Client: Which surface of the target does this antibody Fv cover?

Consultant: It covers a mostly helical face of a DUF305 domain-containing protein, plus a neighboring loop. All structures and binding effects discussed here are computed predictions rather than laboratory measurements.

Client: Numbering is sequential along each chain. The target is: MRSIRSTFICACLLPFFTVGAQAHDHAALPVTHGTPEAAFMQDNQVAMDKMMAGMAIKPAGNIDEDFLAMMASHHQGAIDMAMAELRYGTHPQLRRIAQEIIVTQQQEITAMYQALGKPLPPSQPAPDQITPVSQPVP

The starting antibody is: VH: QVQLVQSGAEVKKPGASVKVSCKAFGYTFTSYSMHWVRQAPGQGLEWVGWILPQYGFTNYAQKFQGRVTMTRDTSISTAYMELSRLRSDDTAVYYCARLITLSGDQTIWGQGTMVTVSS VL: DIQMTQSPSSVSASVGDRVTIACRASESVVLLLNWYQQRPGKAPQLLIYAADLLESGVPSRFSGSGSGTDFTLTINSLQPEDFATYYCQQEYNSPVTFGGGTKLEIK

Predicted starting complex, target first:
């Protein structure tokens, strides 16, 4: 049982632990600026920021009005993200789904305002002519 | 087989009302919006409005607001469009349509209903 | 209301020709622009949605392009069955609005 194998086992573990530390490199998922993927990610970031800002409401003292205020912004964010798929995506079925998201969520926004007897606000443009992604990441 | 079947042609006098029906076959009626579009003889297409059949929410073109009422009966998968205070310039073919759908299903138009308004 | 202006109002072309139809929106409709074909005595049929996506079963000789306010429908290698009126339609804003139509005459 004088398994010199104990020394062998320790040696194997040392390289594995070193390699394990390298396996946690999530910074290796670079944002490739100036590509269609980078433009898509930028459009989604703009959509998310606008959505989150719009969902940060002050409570109005009415749950249904709070729901409308939050969900209208949420739906607009989904619309904006789906628009980015139409602009940059290539998969026919996903682009079809993106179009249906846009149409159905616009109808739901209208329905929520109508349910509370409110006029629709002016439409907000989706990002279709945003500034090109400026710089590739080396 | 997926289709939309509309009620027959109508002849009306000015000031009357007309109610056109549109029965859906072969799909889940309450899962999709239903649009109404009209076309005057020799003219282009004009959107009248939509209904969401599940709860009956509607959206009408401003031109028709106050004269059009869209309803549905979900138990028989049928949508209705009623236009009141008819004028001669309401003479048109009225279409119901299921537009953009999930899963790539094709859009569907009814066969059209001719409404003639004449004194 | 977003006004949709089509040009030309009519066009004559021969089988095999390339035809281009323009549609202009009075304000941006982003990508929410559809194209319909209406054959005489028939209901309209969707050809193109979201500016450039072909509806299922539409021949590849049809294509769409554009964004914002200026859109184009192109028919490559015109066929006899393409005799019809073509409409653009926006669904970005209420009310939904159509262009005035372009009548395509063959031969």
């Amino acid at each position: 049982m004088r398994s010199i194998r104990s020394t062998f086992i320790c040696a194997c573990l040392l390289p594995f632990f070193t390699v394990g530390a390298q396996a946690h490199d999530h910074a290796a998922l670079p944002v490739t600026h100036g590509t269609p993927e980078a433009a898509f990610m930028q459009d989604n970031q703009v959509a998310m920021d606008k959505m989150m800002a719009g969902m940060a409401i002050k409570p109005a003292g009415n749950i249904d009005e709070d729901f409308l205020a939050m969900m209208a912004s949420h739906h607009q964010g989904a619309i904006d993200m789906a628009m980015a798929e139409l602009r940059y995506g290539t998969h026919p079925q996903l682009r079809r789904i993106a179009q249906e998201i846009i149409v159905t969520q616009q109808q739901e926004i209208t329905a929520m305002y109508q349910a509370l007897g409110k006029p629709l606000p002016p439409s907000q443009p989706a990002p279709d002519q945003i500034t090109p992604v400026s710089q590739p990441v080396p | 087989q997926v289709q939309l079947v509309q009620s027959g042609a109508e002849v009306k006098k000015p000031g009357a009302s007309v109610k056109v029906s549109c029965k859906a076959f072969g799909y889940t009626f309450t899962s999709y919006s239903m649009h109404w579009v009209r076309q005057a003889p020799g003219q282009g297409l004009e959107w009248v409005g939509w209904i969401l059949p599940q709860y009956g929410f509607t959206n009408y073109a401003q031109k028709f607001q106050g004269r059009v009422t869209m309803t549905r009966d979900t138990s028989i998968s049928t949508a209705y469009m009623e236009l009141s205070r008819l004028r001669s310039d309401d003479t048109a073919v009225y279409y119901c349509a299921r537009l953009i759908t999930l899963s790539g299903d094709q859009t569907i138009w009814g066969q059209g209903t001719m409404v003639t308004v004449s004194s | 209301d977003i006004q949709m202006t089509q040009s030309p109002s009519s066009v004559s072309a021969s089988v095999g020709d390339r035809v281009t139809i323009a549609c202009r929106a009075s304000e941006s409709v982003v990508l929410l622009l559809n194209w319909y074909q209406q054959r005489p005595g028939k209901a309209p049929q969707l050809l193109i949605y979201a500016a450039d996506l072909l509806e299922s079963g539409v021949p590849s000789r049809f294509s769409g392009s554009g964004s914002g306010t200026d859109f184009t429908l192109t028919i490559n290698s015109l066929q006899p069955e393409d005799f019809a009126t073509y409409y653009c339609q926006q669904e970005y804003n209420s009310p939904v609005t159509f262009g005035g139509g372009t009548k395509l005459e063959i031969k």

With that as the reference, what do heavy-chain L102F and S103M do?

Consultant: Computed binding is about unchanged, so the reference stays. Position 102 trades contact with target E100 for target I4, while M103 hydrogen-bonds through its backbone to E100, which serine only grazed. These changes may offset each other.

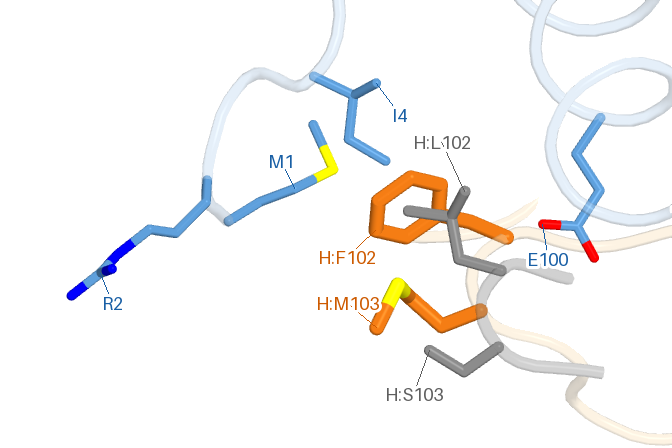
Heavy-chain L102F and S103M are shown with target M1, R2, I4 and E100, with old side chains gray, new ones orange and target residues blue. The close-ups each come from a single predicted structure, whose polar contacts are dashed; the text goes by what most predictions agree on, which may be fewer bonds.

Client: What about heavy-chain W50R with light-chain N34I?

Consultant: Computed binding goes down sharply. W50 rests against target Q107 and T110, whereas N34 only brushes target Q99. This candidate has no reliable pose, so I can only infer that replacing a broad aromatic ring with a flexible, charged side chain costs packing.

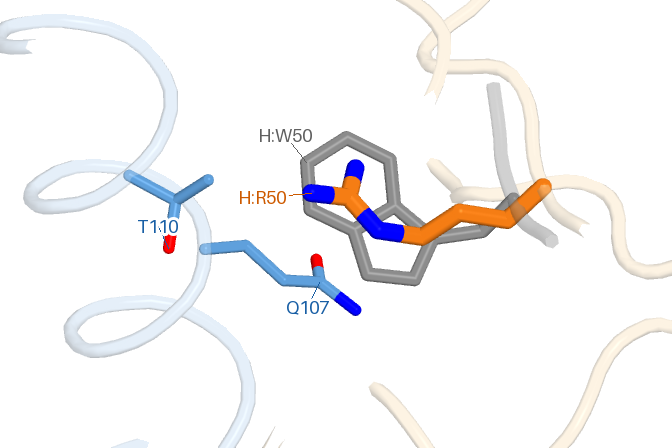
Heavy-chain W50R is shown with target Q107 and T110.

Client: And heavy-chain L52Y with light-chain L31H?

Consultant: That pair is computed to be strongly unfavorable. L52 lies against target Q107, and L31 against target L86 and R87. Rigid, more polar rings may fit these leucine sites poorly, but the new contacts cannot be placed with confidence.

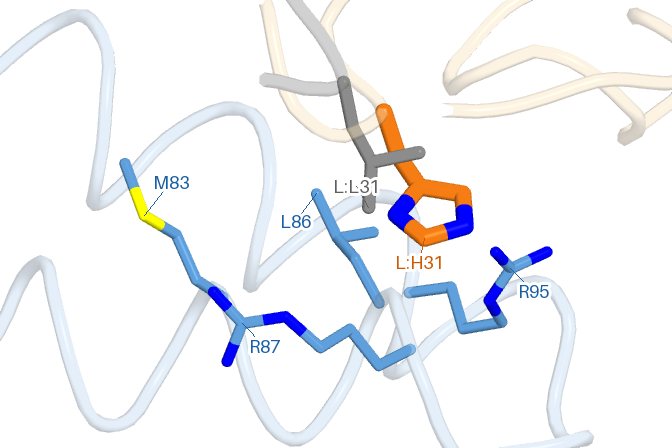
Light-chain L31H appears with target M83, L86, R87 and R95.

Client: How do heavy-chain N59S and I100M fare?

Consultant: Computed binding goes down. In the reference, N59 meets target T110, and I100 meets target Q99 and E100. Shortening one side chain or unbranching the other could loosen the fit, though no dependable pose shows this.

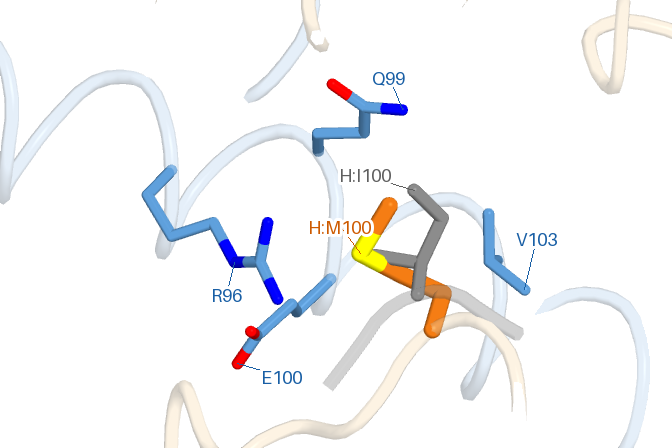
Heavy-chain I100M is drawn with target R96, Q99, E100 and V103.

Client: What happens with heavy-chain L52I and light-chain L53F?

Consultant: Computed binding goes down steeply. These leucines contact target Q107 and R95, respectively. Both replacements remain hydrophobic, suggesting that shape matters, but the pose is too uncertain to explain the loss.

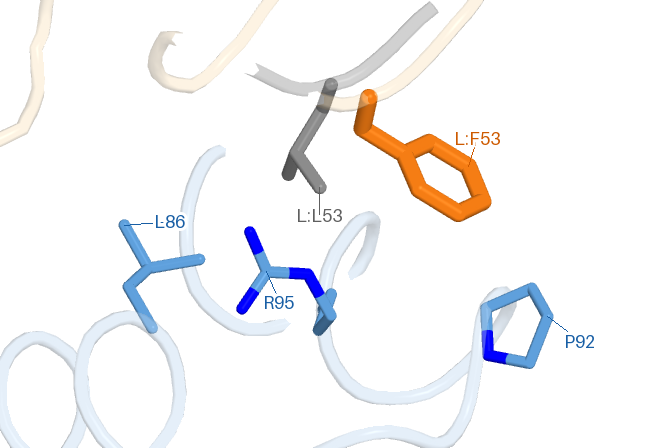
Light-chain L53F is shown with target L86, P92 and R95.

Client: How about heavy-chain T58S with light-chain A50V?

Consultant: Computed binding holds roughly level, and neither is kept. S58 preserves the hydrogen bond to target Q114, which comes from the binder's backbone. V50 still touches target L86 and also reaches target Q99, but light-chain Y49 loses its Q99 contact.

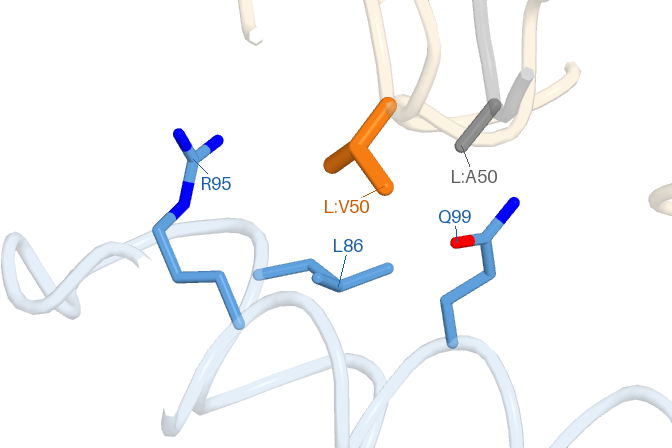
Light-chain A50V appears with target L86, R95 and Q99.

Client: And heavy-chain D105E with light-chain V30N?

Consultant: This candidate is computed to be about neutral, leaving the reference in place. E105 retains the backbone hydrogen bond to target R96. N30 stays against target M83 and adds a hydrogen bond to the backbone of target P127, without evident benefit.

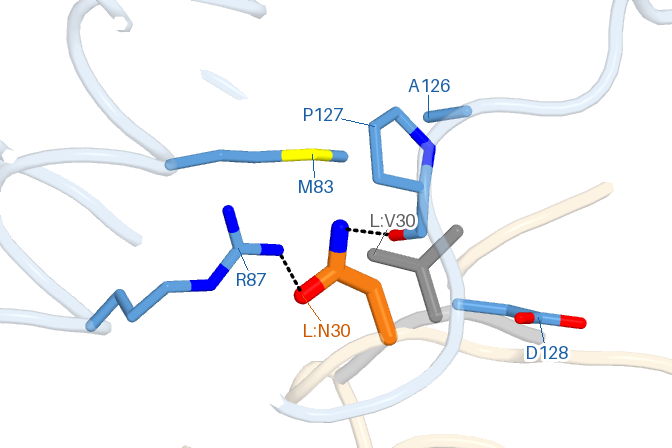
Light-chain V30N is drawn with target M83, R87, A126, P127 and D128.

Client: What do heavy-chain L102R and light-chain L31M do?

Consultant: Computed binding goes up sharply, making this the new reference. M31 keeps leucine's contacts with target L86 and R87, while R102 only skims target E100, where leucine sat closely. Light-chain V30 now reaches R87, and light-chain Y49 and Y92 gain hydrogen bonds to target R96 and the target A126 backbone, respectively. Flexible methionine may let its neighbors settle, or arginine may suit the nearby negative charge, although no salt bridge appears. Neither mutation can take sole credit.

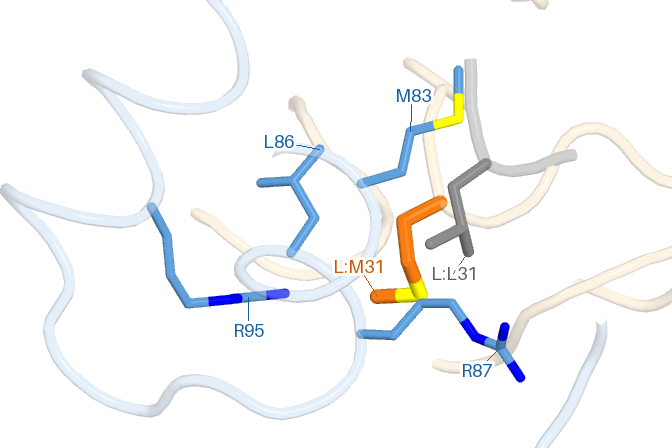
Light-chain L31M is shown with target M83, L86, R87 and R95.

Client: From there, what about heavy-chain W50T and F57S?

Consultant: They are computed to be highly unfavorable. W50 covers target Q107 and T110, and F57 covers target A111, Q114 and A115. No trustworthy pose emerges, but small polar side chains probably cannot replace aromatic rings lying along a helix.

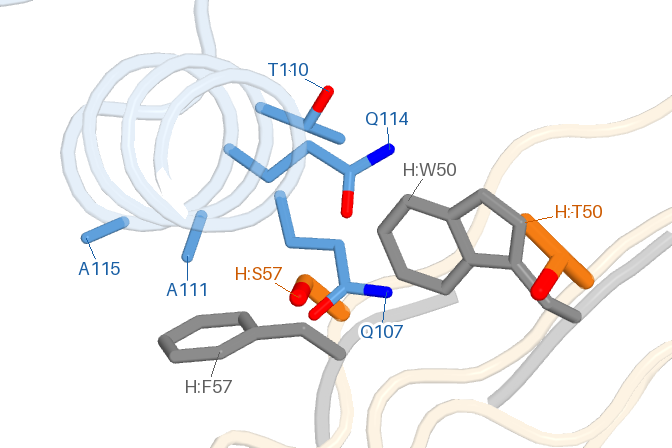
Heavy-chain W50T and F57S appear with target Q107, T110, A111, Q114 and A115.

Client: How does heavy-chain S103G with light-chain V30Q compare?

Consultant: Computed binding goes up, and both mutations join the reference. Like serine, G103 hydrogen-bonds through its backbone to target E100. Q30 remains against target M83 and turns valine's contact with target R87 into a hydrogen bond, plausibly because glutamine offers both a carbon stem and a polar tip. Light-chain L32 also gains contact with M83, while light-chain Y49 loses its bond to target R96. The benefit could come from either mutation.

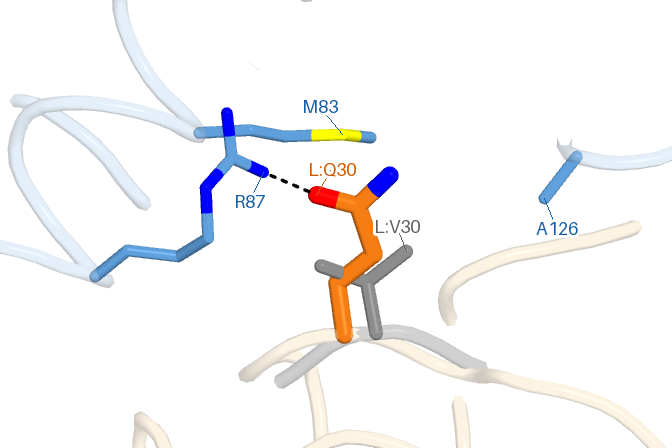
Light-chain V30Q is drawn with target M83, R87 and A126.

Client: And light-chain L32V with V96Y?

Consultant: This candidate is computed to be favorable and becomes the reference. The smaller V32 maintains the contacts with target M83 and I102. Position 96 had no consistent partner, but tyrosine hydrogen-bonds to target Q106, as the backbone of light-chain E91 now does too. Tyrosine's reach and hydroxyl offer a plausible explanation, though V32 may contribute.

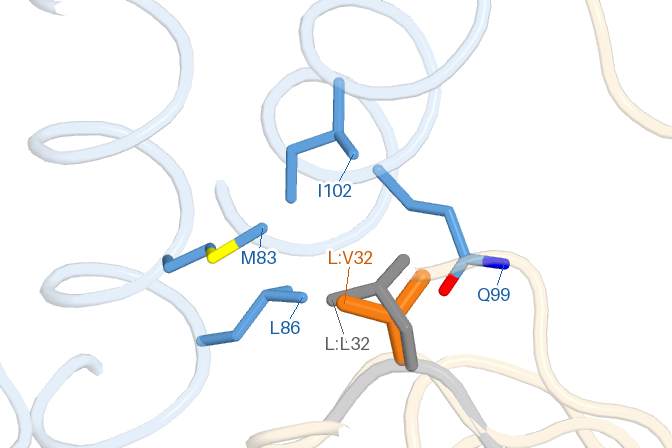
Light-chain L32V is shown with target M83, L86, Q99 and I102.

Client: What follows from heavy-chain R102K and G104R?

Consultant: Computed binding goes down. K102, like arginine, hardly meets target E100. R104 loses glycine's backbone hydrogen bond to E100 and merely grazes target R96. Target Q99 also loses contacts with heavy-chain I100 and light-chain Y49 and E91, so added bulk may disturb the surrounding interface.

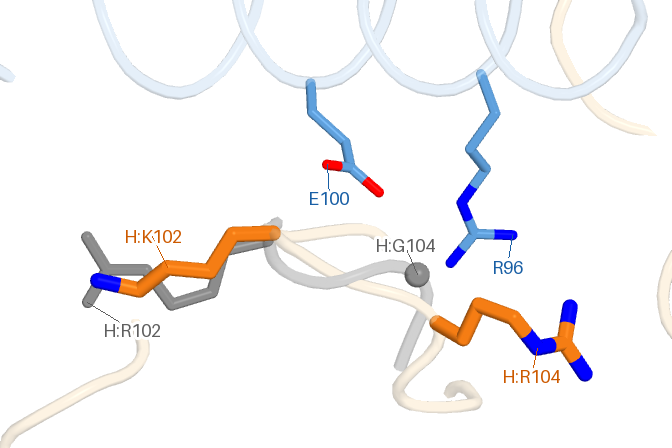
Heavy-chain R102K and G104R appear with target R96 and E100.

Client: What about heavy-chain G104L with light-chain Y96V?

Consultant: Computed binding goes down by a large margin. L104 contacts target Q93 instead of bonding to target E100, and V96 gives up the bond to target Q106. The pose shifts, and light-chain Y49, A50 and E91 lose contacts as well. Either mutation could be responsible.

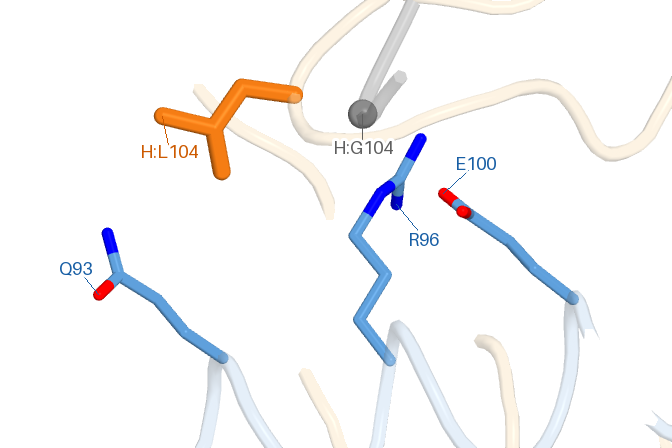
Heavy-chain G104L is drawn with target Q93, R96 and E100.

Client: And heavy-chain G103R with G104L?

Consultant: The combination is computed to be unfavorable. Both backbone hydrogen bonds to target E100 survive, and L104 adds packing against target R96 and I97, so the local contacts do not explain the decline. Light-chain E91 does lose its backbone bond to target Q106, perhaps reflecting a poorer overall fit.

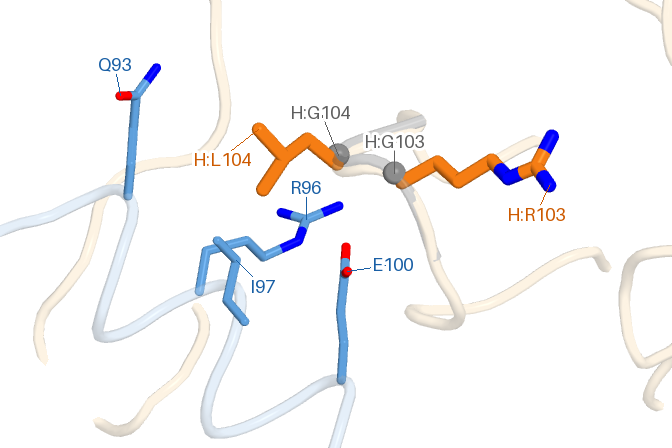
Heavy-chain G103R and G104L are shown with target Q93, R96, I97 and E100.

Client: How do heavy-chain G104P and light-chain L53I fare?

Consultant: Computed binding goes down sharply. I53 keeps leucine's contacts with target P92 and R95, but P104 loses the bond to target E100, and light-chain E91 loses its bond to target Q106. Proline lacks a backbone amide hydrogen and restricts loop shape, either of which could matter here.

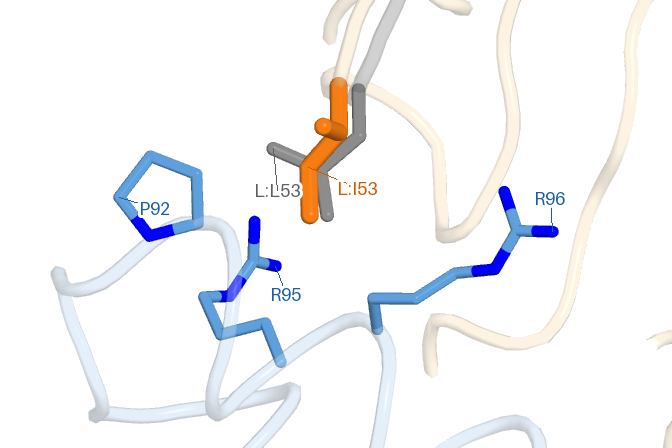
Light-chain L53I appears with target P92, R95 and R96.

Client: Which candidate is best overall?

Consultant: It is the one carrying heavy-chain L102R and S103G with light-chain V30Q, L31M, L32V and V96Y. Its computed binding is far above the starting antibody's, and its interface is confidently predicted.

Its sequence is: VH: QVQLVQSGAEVKKPGASVKVSCKAFGYTFTSYSMHWVRQAPGQGLEWVGWILPQYGFTNYAQKFQGRVTMTRDTSISTAYMELSRLRSDDTAVYYCARLITRGGDQTIWGQGTMVTVSS VL: DIQMTQSPSSVSASVGDRVTIACRASESVQMVLNWYQQRPGKAPQLLIYAADLLESGVPSRFSGSGSGTDFTLTINSLQPEDFATYYCQQEYNSPYTFGGGTKLEIK

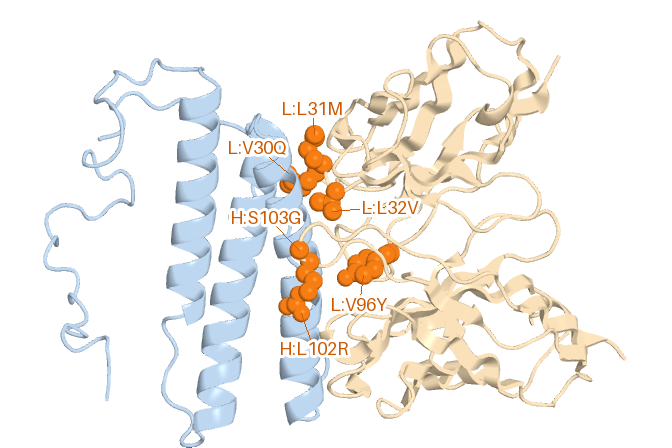
The whole final complex shows the target in pale blue, the binder in pale orange and side chains that differ from the start as orange spheres.

Client: What does this target want from a binder?

Consultant: On the heavy chain, the predictions favor aromatic W50 and F57, with L52, along the target helix from Q107 to A115. They also favor glycines at 103 and 104, whose backbones bond to target E100, beside arginine at 102.

On the light chain, they favor hydrophobic M31 and V32 against target M83, L86 and I102, and long hydrogen-bonding side chains at 30 and 96 to reach target R87 and Q106. Light-chain D52 and E55 form salt bridges with target R95 and R96, though no candidate varies them.

Because the mutations come in pairs, these preferences are inferences. The predictions argue against removing the heavy-chain aromatics, replacing heavy-chain L52 or light-chain L53, and putting bulk or proline at heavy-chain 104, even where a larger side chain adds contacts.